# Minibinder variants against ribonuclease P protein component 4

The target was ribonuclease P protein component 4 from Cuniculiplasma.

Target sequence: MKPNKNETRNVALKRIDYLYNLMNSESVVPKSEIVKQIEKLSVRFDITLSKNIKRSYCKNCKYPYEHNYRLRIKKGKVLVTCLNCNNIRRFDISH

Starting binder: NEEEENLEYIDFLVDENGNALGKVYIRGGDVILENVTFKQFKRYVRRYKRRVRRKRRRGEATKAEELVLRKLVRAYRQLKRARKKYPGIFQ

Backbone model:
Amino acid sequence: MKPNKNETRNVALKRIDYLYNLMNSESVVPKSEIVKQIEKLSVRFDITLSKNIKRSYCKNCKYPYEHNYRLRIKKGKVLVTCLNCNNIRRFDISH
Amino acid sequence: NEEEENLEYIDFLVDENGNALGKVYIRGGDVILENVTFKQFKRYVRRYKRRVRRKRRRGEATKAEELVLRKLVRAYRQLKRARKKYPGIFQ
């Protein structure tokens, strides 16, 4: 299905919100595909995704963190591991 | 400290229906959270602290329980610092 050529930024924002809710519900659609669509809309229409959306999924494998993440709290840092692909993000908190 | 590095601990957070929501555990001297929000962890640490305080008053708190409590309180403070430094990440 081709994208609607007349799709505006406001329609894209509504579409992103719909997809975000679908990502967090029971669905037959693979969740990584939903995340990829959100990112495509963001890039296509130059939309800065909200922190809630950006931080809800792993940037490496595009899979939602819901029930699929680990925090390891060390002296001076926190490690976030995606349990789907094992990618690790490091956050310095030594201040 | 070898006791802190060898300390192993695990517990599960449950909802109102008894379904497991997440895990809190200690391994290699680190507190590790799986699928646990900051609010859930804060509540968990408060409940654990109350339990140890009650046991301490009865002379029943073990060295292991006191070590776990110390680790949990420290991890809570560190995660609180992380939330301030990186708004919107550690919800």

All structures and effects described here were computed, with each outcome drawn from a comparison of predicted interfaces rather than from a measurement.

## D30->E

This mutation was predicted to leave binding about the same. On the binder's third strand, D30 formed salt bridges with target R72 and K74 and rested against R72. The longer glutamate kept both bridges and leaned on K74 instead, while binder R27 lost its backbone hydrogen bond to target R72. Either acid appeared to suit this basic patch, and the starting binder remained the working design.

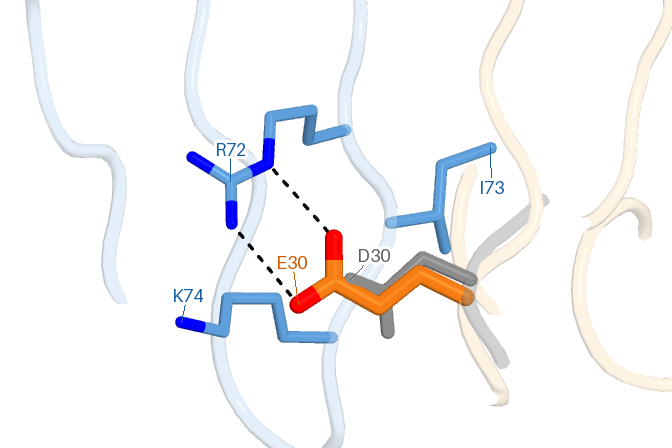
Binder D30->E beside target R72, I73 and K74, with the old side chain in gray, the new one in orange and target residues in blue. In every panel, a dashed line is a polar contact in that particular model; a bond that most other predictions lack is treated as absent in the text.

## K85->L

Leucine at position 85, in the binder's third helix, was predicted to improve binding. The lysine had made a salt bridge with target D92 and a hydrogen bond to its backbone. Leucine gave up both and packed against target I93, and binder T37 came into contact with target H67. An exposed salt bridge competes with water and often contributes little, so covering a hydrophobic side chain may have been worth more. This variant became the working design.

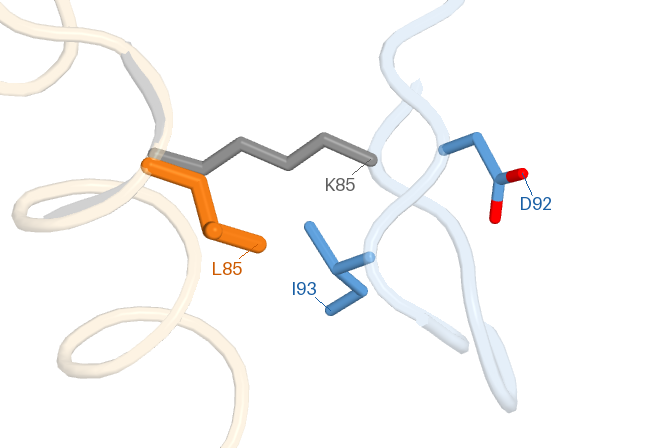
Binder K85->L near target D92 and I93, with the old binder superimposed on the new pose.

## D30->E/P87->N

Together these mutations made little difference to predicted binding. E30 again paired with target R72 and K74. In the loop after the binder's third helix, the backbone of P87 had hydrogen-bonded to target R55, whereas asparagine only grazed target K51 and K54. Binder I89 also lost contact with R55, but binder N35 gained hydrogen bonds to the backbone of target H67 and Y69. The gains and losses may have cancelled, and neither mutation was kept.

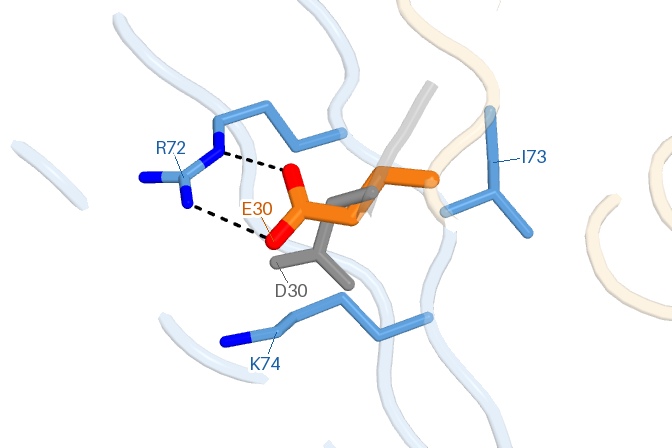
Binder D30->E with target R72, I73 and K74.

## D30->E/I89->E

This pair was predicted to improve binding. Binder I89, in the C-terminal loop, had lain against target R55, Y65, V80 and F91. Glutamate retained only the F91 contact but added a salt bridge with target R89. E30 kept the bridges to target R72 and K74, and binder N35 gained a hydrogen bond to target H67 and a backbone pairing with Y69.

An extra acid plausibly suited a surface so rich in arginine and lysine. D30->E had been neutral earlier, but I89->E was never tested alone, so the gain could be assigned only to the pair. Both joined K85->L in the working design.

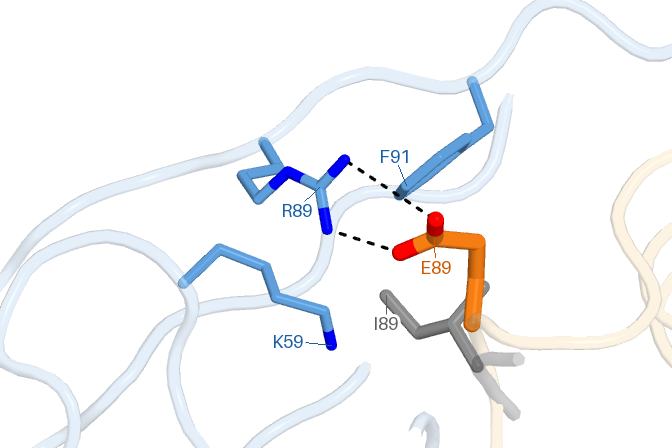
Binder I89->E near target K59, R89 and F91, with the old binder superimposed on the new pose.

## E30->D/I32->E

Predicted binding was severely impaired, and the variant could not be placed on the target with confidence. Binder I32, on the third strand, had packed against target R70 and R72. Although both are positively charged, their long stems can support a hydrophobic neighbor, and glutamate also favors strand geometry less than isoleucine does. Since aspartate had served at position 30 in earlier designs, I32->E was the likelier cause, though it was not isolated. The working design was unchanged.

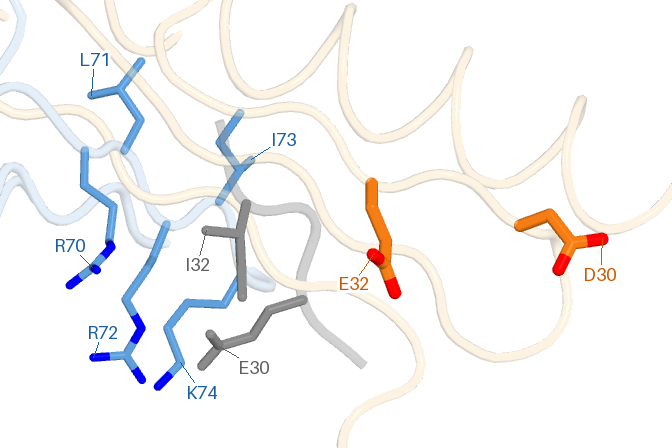
Binder E30->D/I32->E beside target R70 through K74, with the variant superimposed on the earlier design's pose.

## E34->P/E89->R

These mutations were predicted to impair binding greatly, leaving no reliable model of the complex. Binder E34 had packed against target R70 and formed a salt bridge with it, while binder E89 had paired with target R89. Proline removed one acid and could have distorted the third strand, and arginine put a positive charge where target R89 might repel it. Either could have been responsible, and both were dropped.

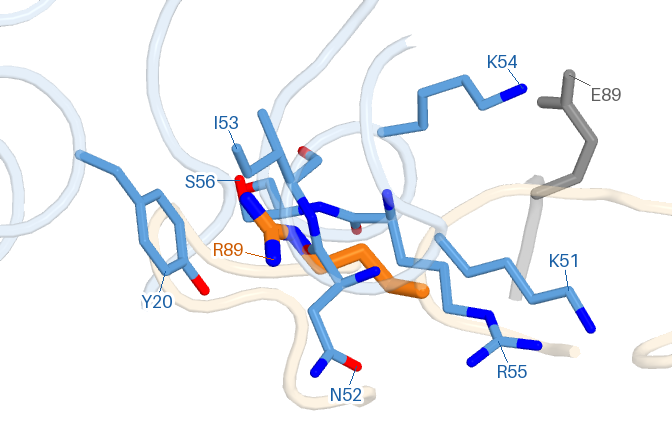
Binder E89->R near target Y20 and K51 through S56, with the variant superimposed on the earlier design's pose.

## E34->D

Shortening this acid had no clear effect on predicted binding. Aspartate preserved both the packing and the salt bridge with target R70, and binder Y25 regained a hydrogen bond to the same arginine. As at position 30, the exact length of the acid seemed unimportant. The working design kept E34.

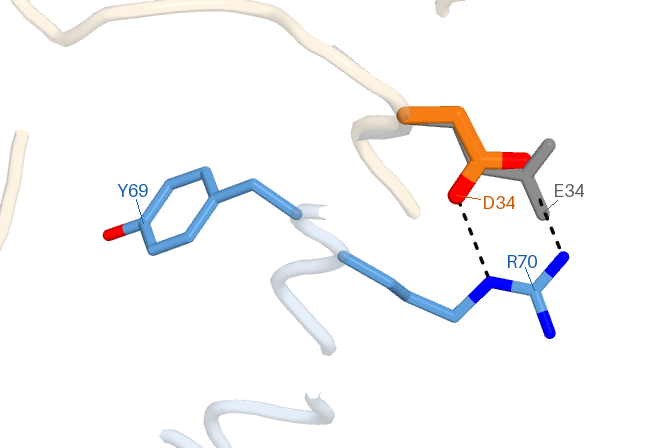
Binder E34->D next to target Y69 and R70.

## G88->W

Tryptophan in the binder's C-terminal loop was predicted to impair binding. G88 had only brushed target K54, R55 and K59, and the large ring packed against K51 and K54. However, binder P87 lost its contact with target K51, and binder R81 lost its hydrogen bond to the backbone of target H95. The added bulk, or the loss of glycine's flexibility, may have unsettled the neighboring contacts. Glycine stayed.

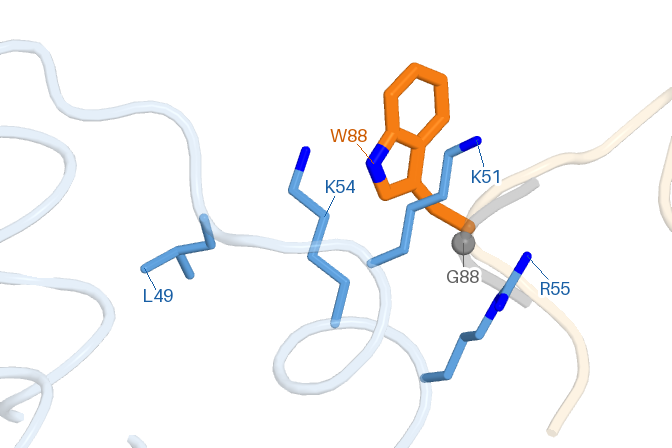
Binder G88->W with target L49, K51, K54 and R55.

## L33->E

The prediction for this variant was impaired binding. On the binder's third strand, L33 paired through its backbone with target L71 and packed against both L71 and I73. Glutamate maintained the backbone pairing and the L71 contact but lost I73. Unlike its neighbors at 32 and 34, this position faced hydrophobic side chains, where a charge would probably shed water without finding a partner. Leucine was retained.

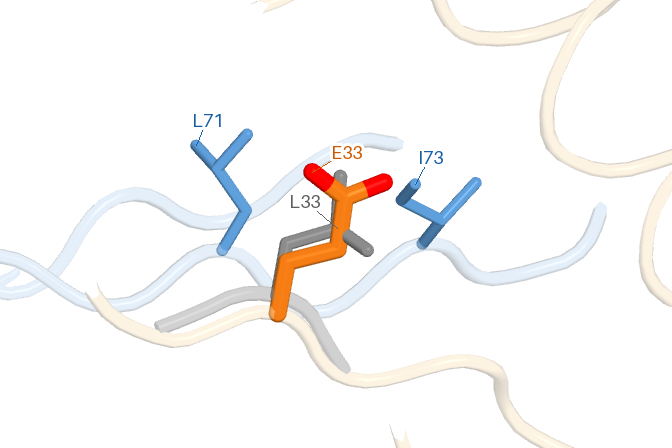
Binder L33->E against target L71 and I73.

## E30->N/P87->V

This combination was predicted to impair binding. Binder N30 still touched target R72 and K74 but, being neutral, formed no salt bridges. Binder V87 kept proline's contact with target K51 and lost the backbone hydrogen bond to R55. That bond had also disappeared in the P87->N variant without a net penalty, which hinted that the missing charge mattered more. The two effects were not separated, and neither mutation was carried forward.

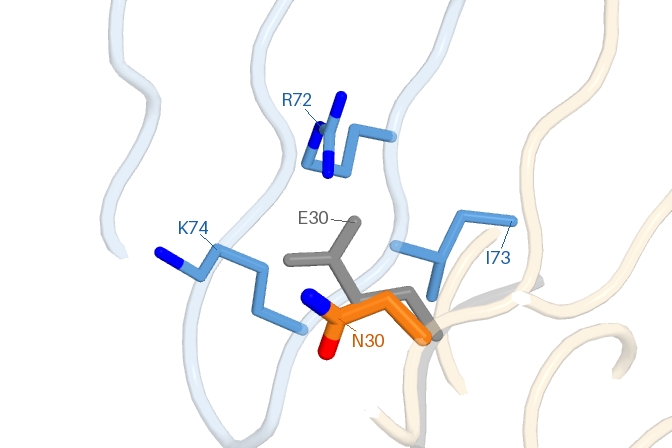
Binder E30->N beside target R72, I73 and K74.

## F90->L

Replacing this phenylalanine with leucine was predicted to impair binding. From the binder's C-terminal loop, F90 reached into a hydrophobic patch formed by target L71, V78, V80 and F91. Leucine kept the backbone hydrogen bond to target R55 and still met V78 and F91, but no longer reached L71 or V80. The smaller side chain apparently filled the site less well, so F90 remained.

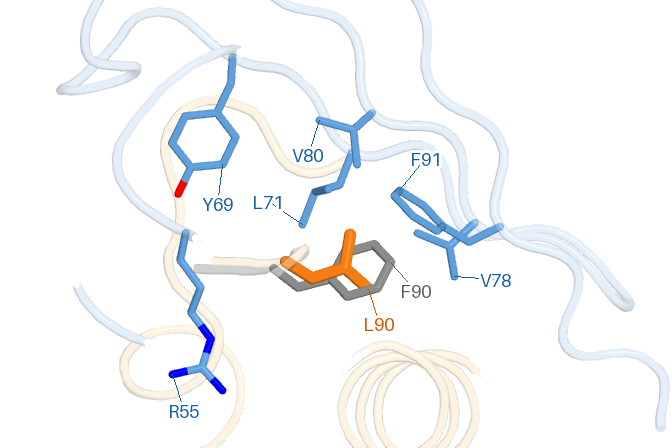
Binder F90->L among target R55, Y69, L71, V78, V80 and F91.

## N35->L/R83->K

A large impairment of binding was predicted for this pair. Binder N35, just past the third strand, had packed against target H67 and hydrogen-bonded to it. Leucine lost both interactions and lay against target N68, though the backbone pairing with Y69 survived. In the third helix, binder R83 had sat near the like charge of target R55, and lysine made no consistent contact.

Binder F90 also lost its hydrogen bond to target R55, and binder Q91 lost its packing against R55 and Y69. The damage thus extended beyond the mutated sites and could not be traced to either one. The variant was set aside.

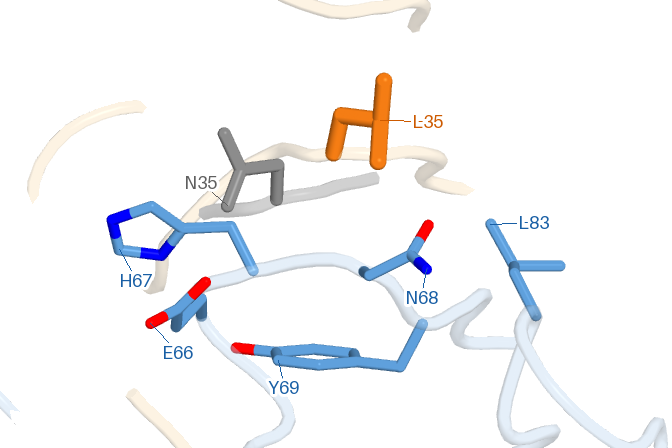
Binder N35->L near target E66, H67, N68, Y69 and L83.

## F90->H

Histidine here was predicted to impair binding sharply. It lost all of phenylalanine's contacts with target L71, V78, V80 and F91, along with the hydrogen bond to R55, and instead packed and hydrogen-bonded with target N52. The binder's pose shifted as well. The smaller, polar ring seemed a poor match for the hydrophobic patch, suggesting that F90 helped hold the binder in position. The mutation was not adopted.

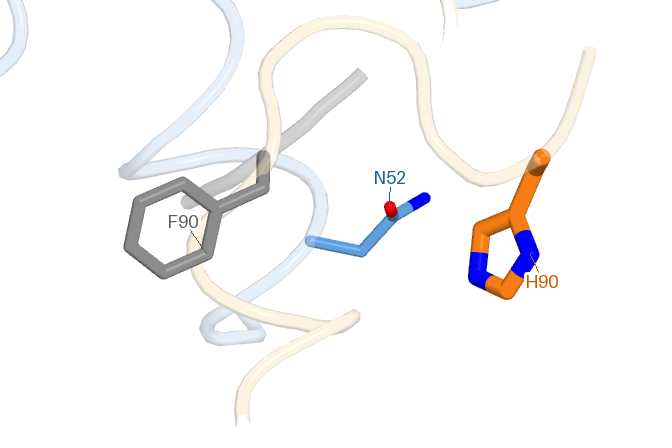
Binder F90->H beside target N52, with the old binder superimposed on the new pose.

## R83->S/F90->Y

Binding was predicted to be strongly impaired in this variant. Serine removed the binder's positive charge near target R55 and made no lasting contact. Of phenylalanine's partners, tyrosine kept only target F91, and binder Q91 lost its contacts with target Y69. A hydroxyl that was hard to accommodate in the hydrophobic patch would fit the other results at position 90, but R83->S could also have contributed. Neither mutation was kept.

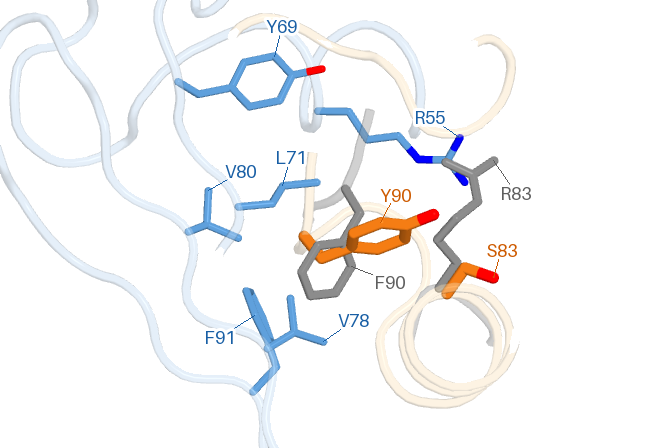
Binder R83->S/F90->Y with target R55, Y69, L71, V78, V80 and F91.

## L85->Y

Predicted binding was essentially unchanged with tyrosine at this helix position. Like leucine, it packed against target I93, and it also reached H95, while binder R81 lost its hydrogen bond to the H95 backbone. The site appeared to accept either an aliphatic or an aromatic surface, and the working design kept leucine.

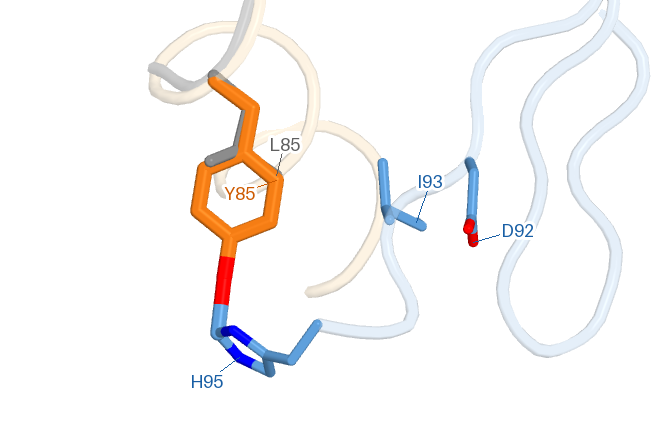
Binder L85->Y near target D92, I93 and H95.

## I32->L/A82->D

These mutations were predicted to impair binding severely, and no trustworthy pose emerged. Binder I32 had rested against target R70 and R72, and leucine, though equally large, lacks the beta branch that favors a strand. Binder A82, in the third helix, had lightly touched target V78 and I93, so aspartate may have forced a charge into a tight hydrophobic space. Without a dependable structure, neither explanation could be checked. Both mutations were discarded.

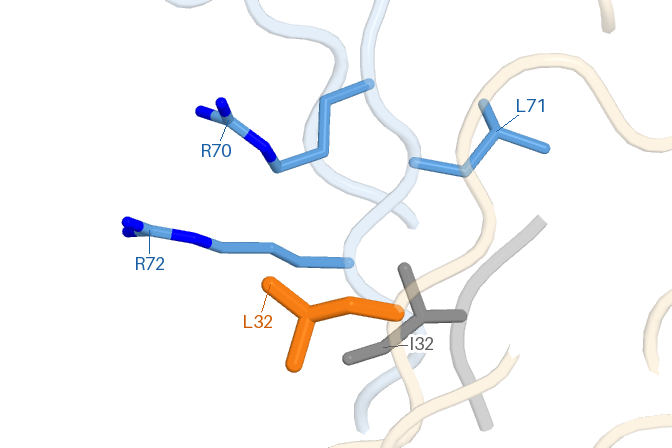
Binder I32->L beside target R70, L71 and R72.

## The resulting design

The best design overall carried D30->E/K85->L/I89->E. It was predicted to bind far better than the starting binder, and its interface was modelled with confidence.

Final binder: NEEEENLEYIDFLVDENGNALGKVYIRGGEVILENVTFKQFKRYVRRYKRRVRRKRRRGEATKAEELVLRKLVRAYRQLKRARKLYPGEFQ

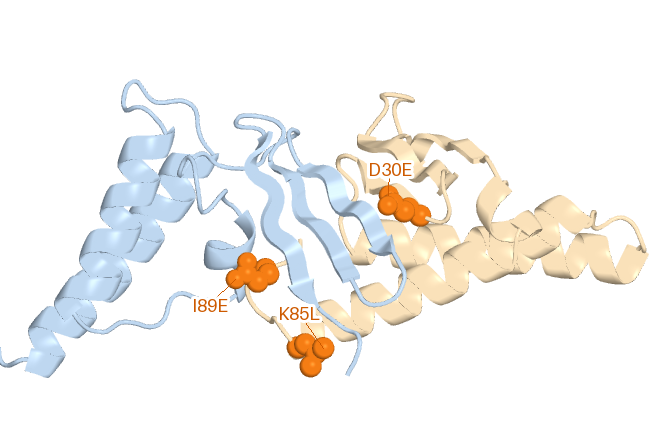
The whole final complex, with the target in pale blue, the binder in pale orange and the side chains that differ from the start as orange spheres.

## What the predictions favored

The predictions favored a binder strand paired with the target's backbone, through binder V31, L33 and N35 opposite target I73, L71 and Y69. On one face, they favored acids of either length at binder 30 and 34, meeting target R72, K74 and R70, with isoleucine at 32 between them. On the other, they favored hydrophobic L33 against target L71 and I73, alongside binder A75 and L79 from the third helix.

Toward the binder's C terminus, phenylalanine was the preferred residue at 90, filling the patch of target L71, V78, V80 and F91. Leucine or tyrosine at binder 85 covered target I93, and the best design placed glutamate at binder 89 opposite target R89.

The predictions argued against a charge at binder 33, tryptophan at 88, and a smaller or more polar residue at 90. Other warnings came only from paired mutations and were less certain: replacing binder I32, N35 or R83, losing the acid at 30, and introducing proline at 34, aspartate at 82, valine at 87 or arginine at 89. Although the target surface was rich in positive charge, acids were favored where they met a basic side chain without displacing the central hydrophobic contacts.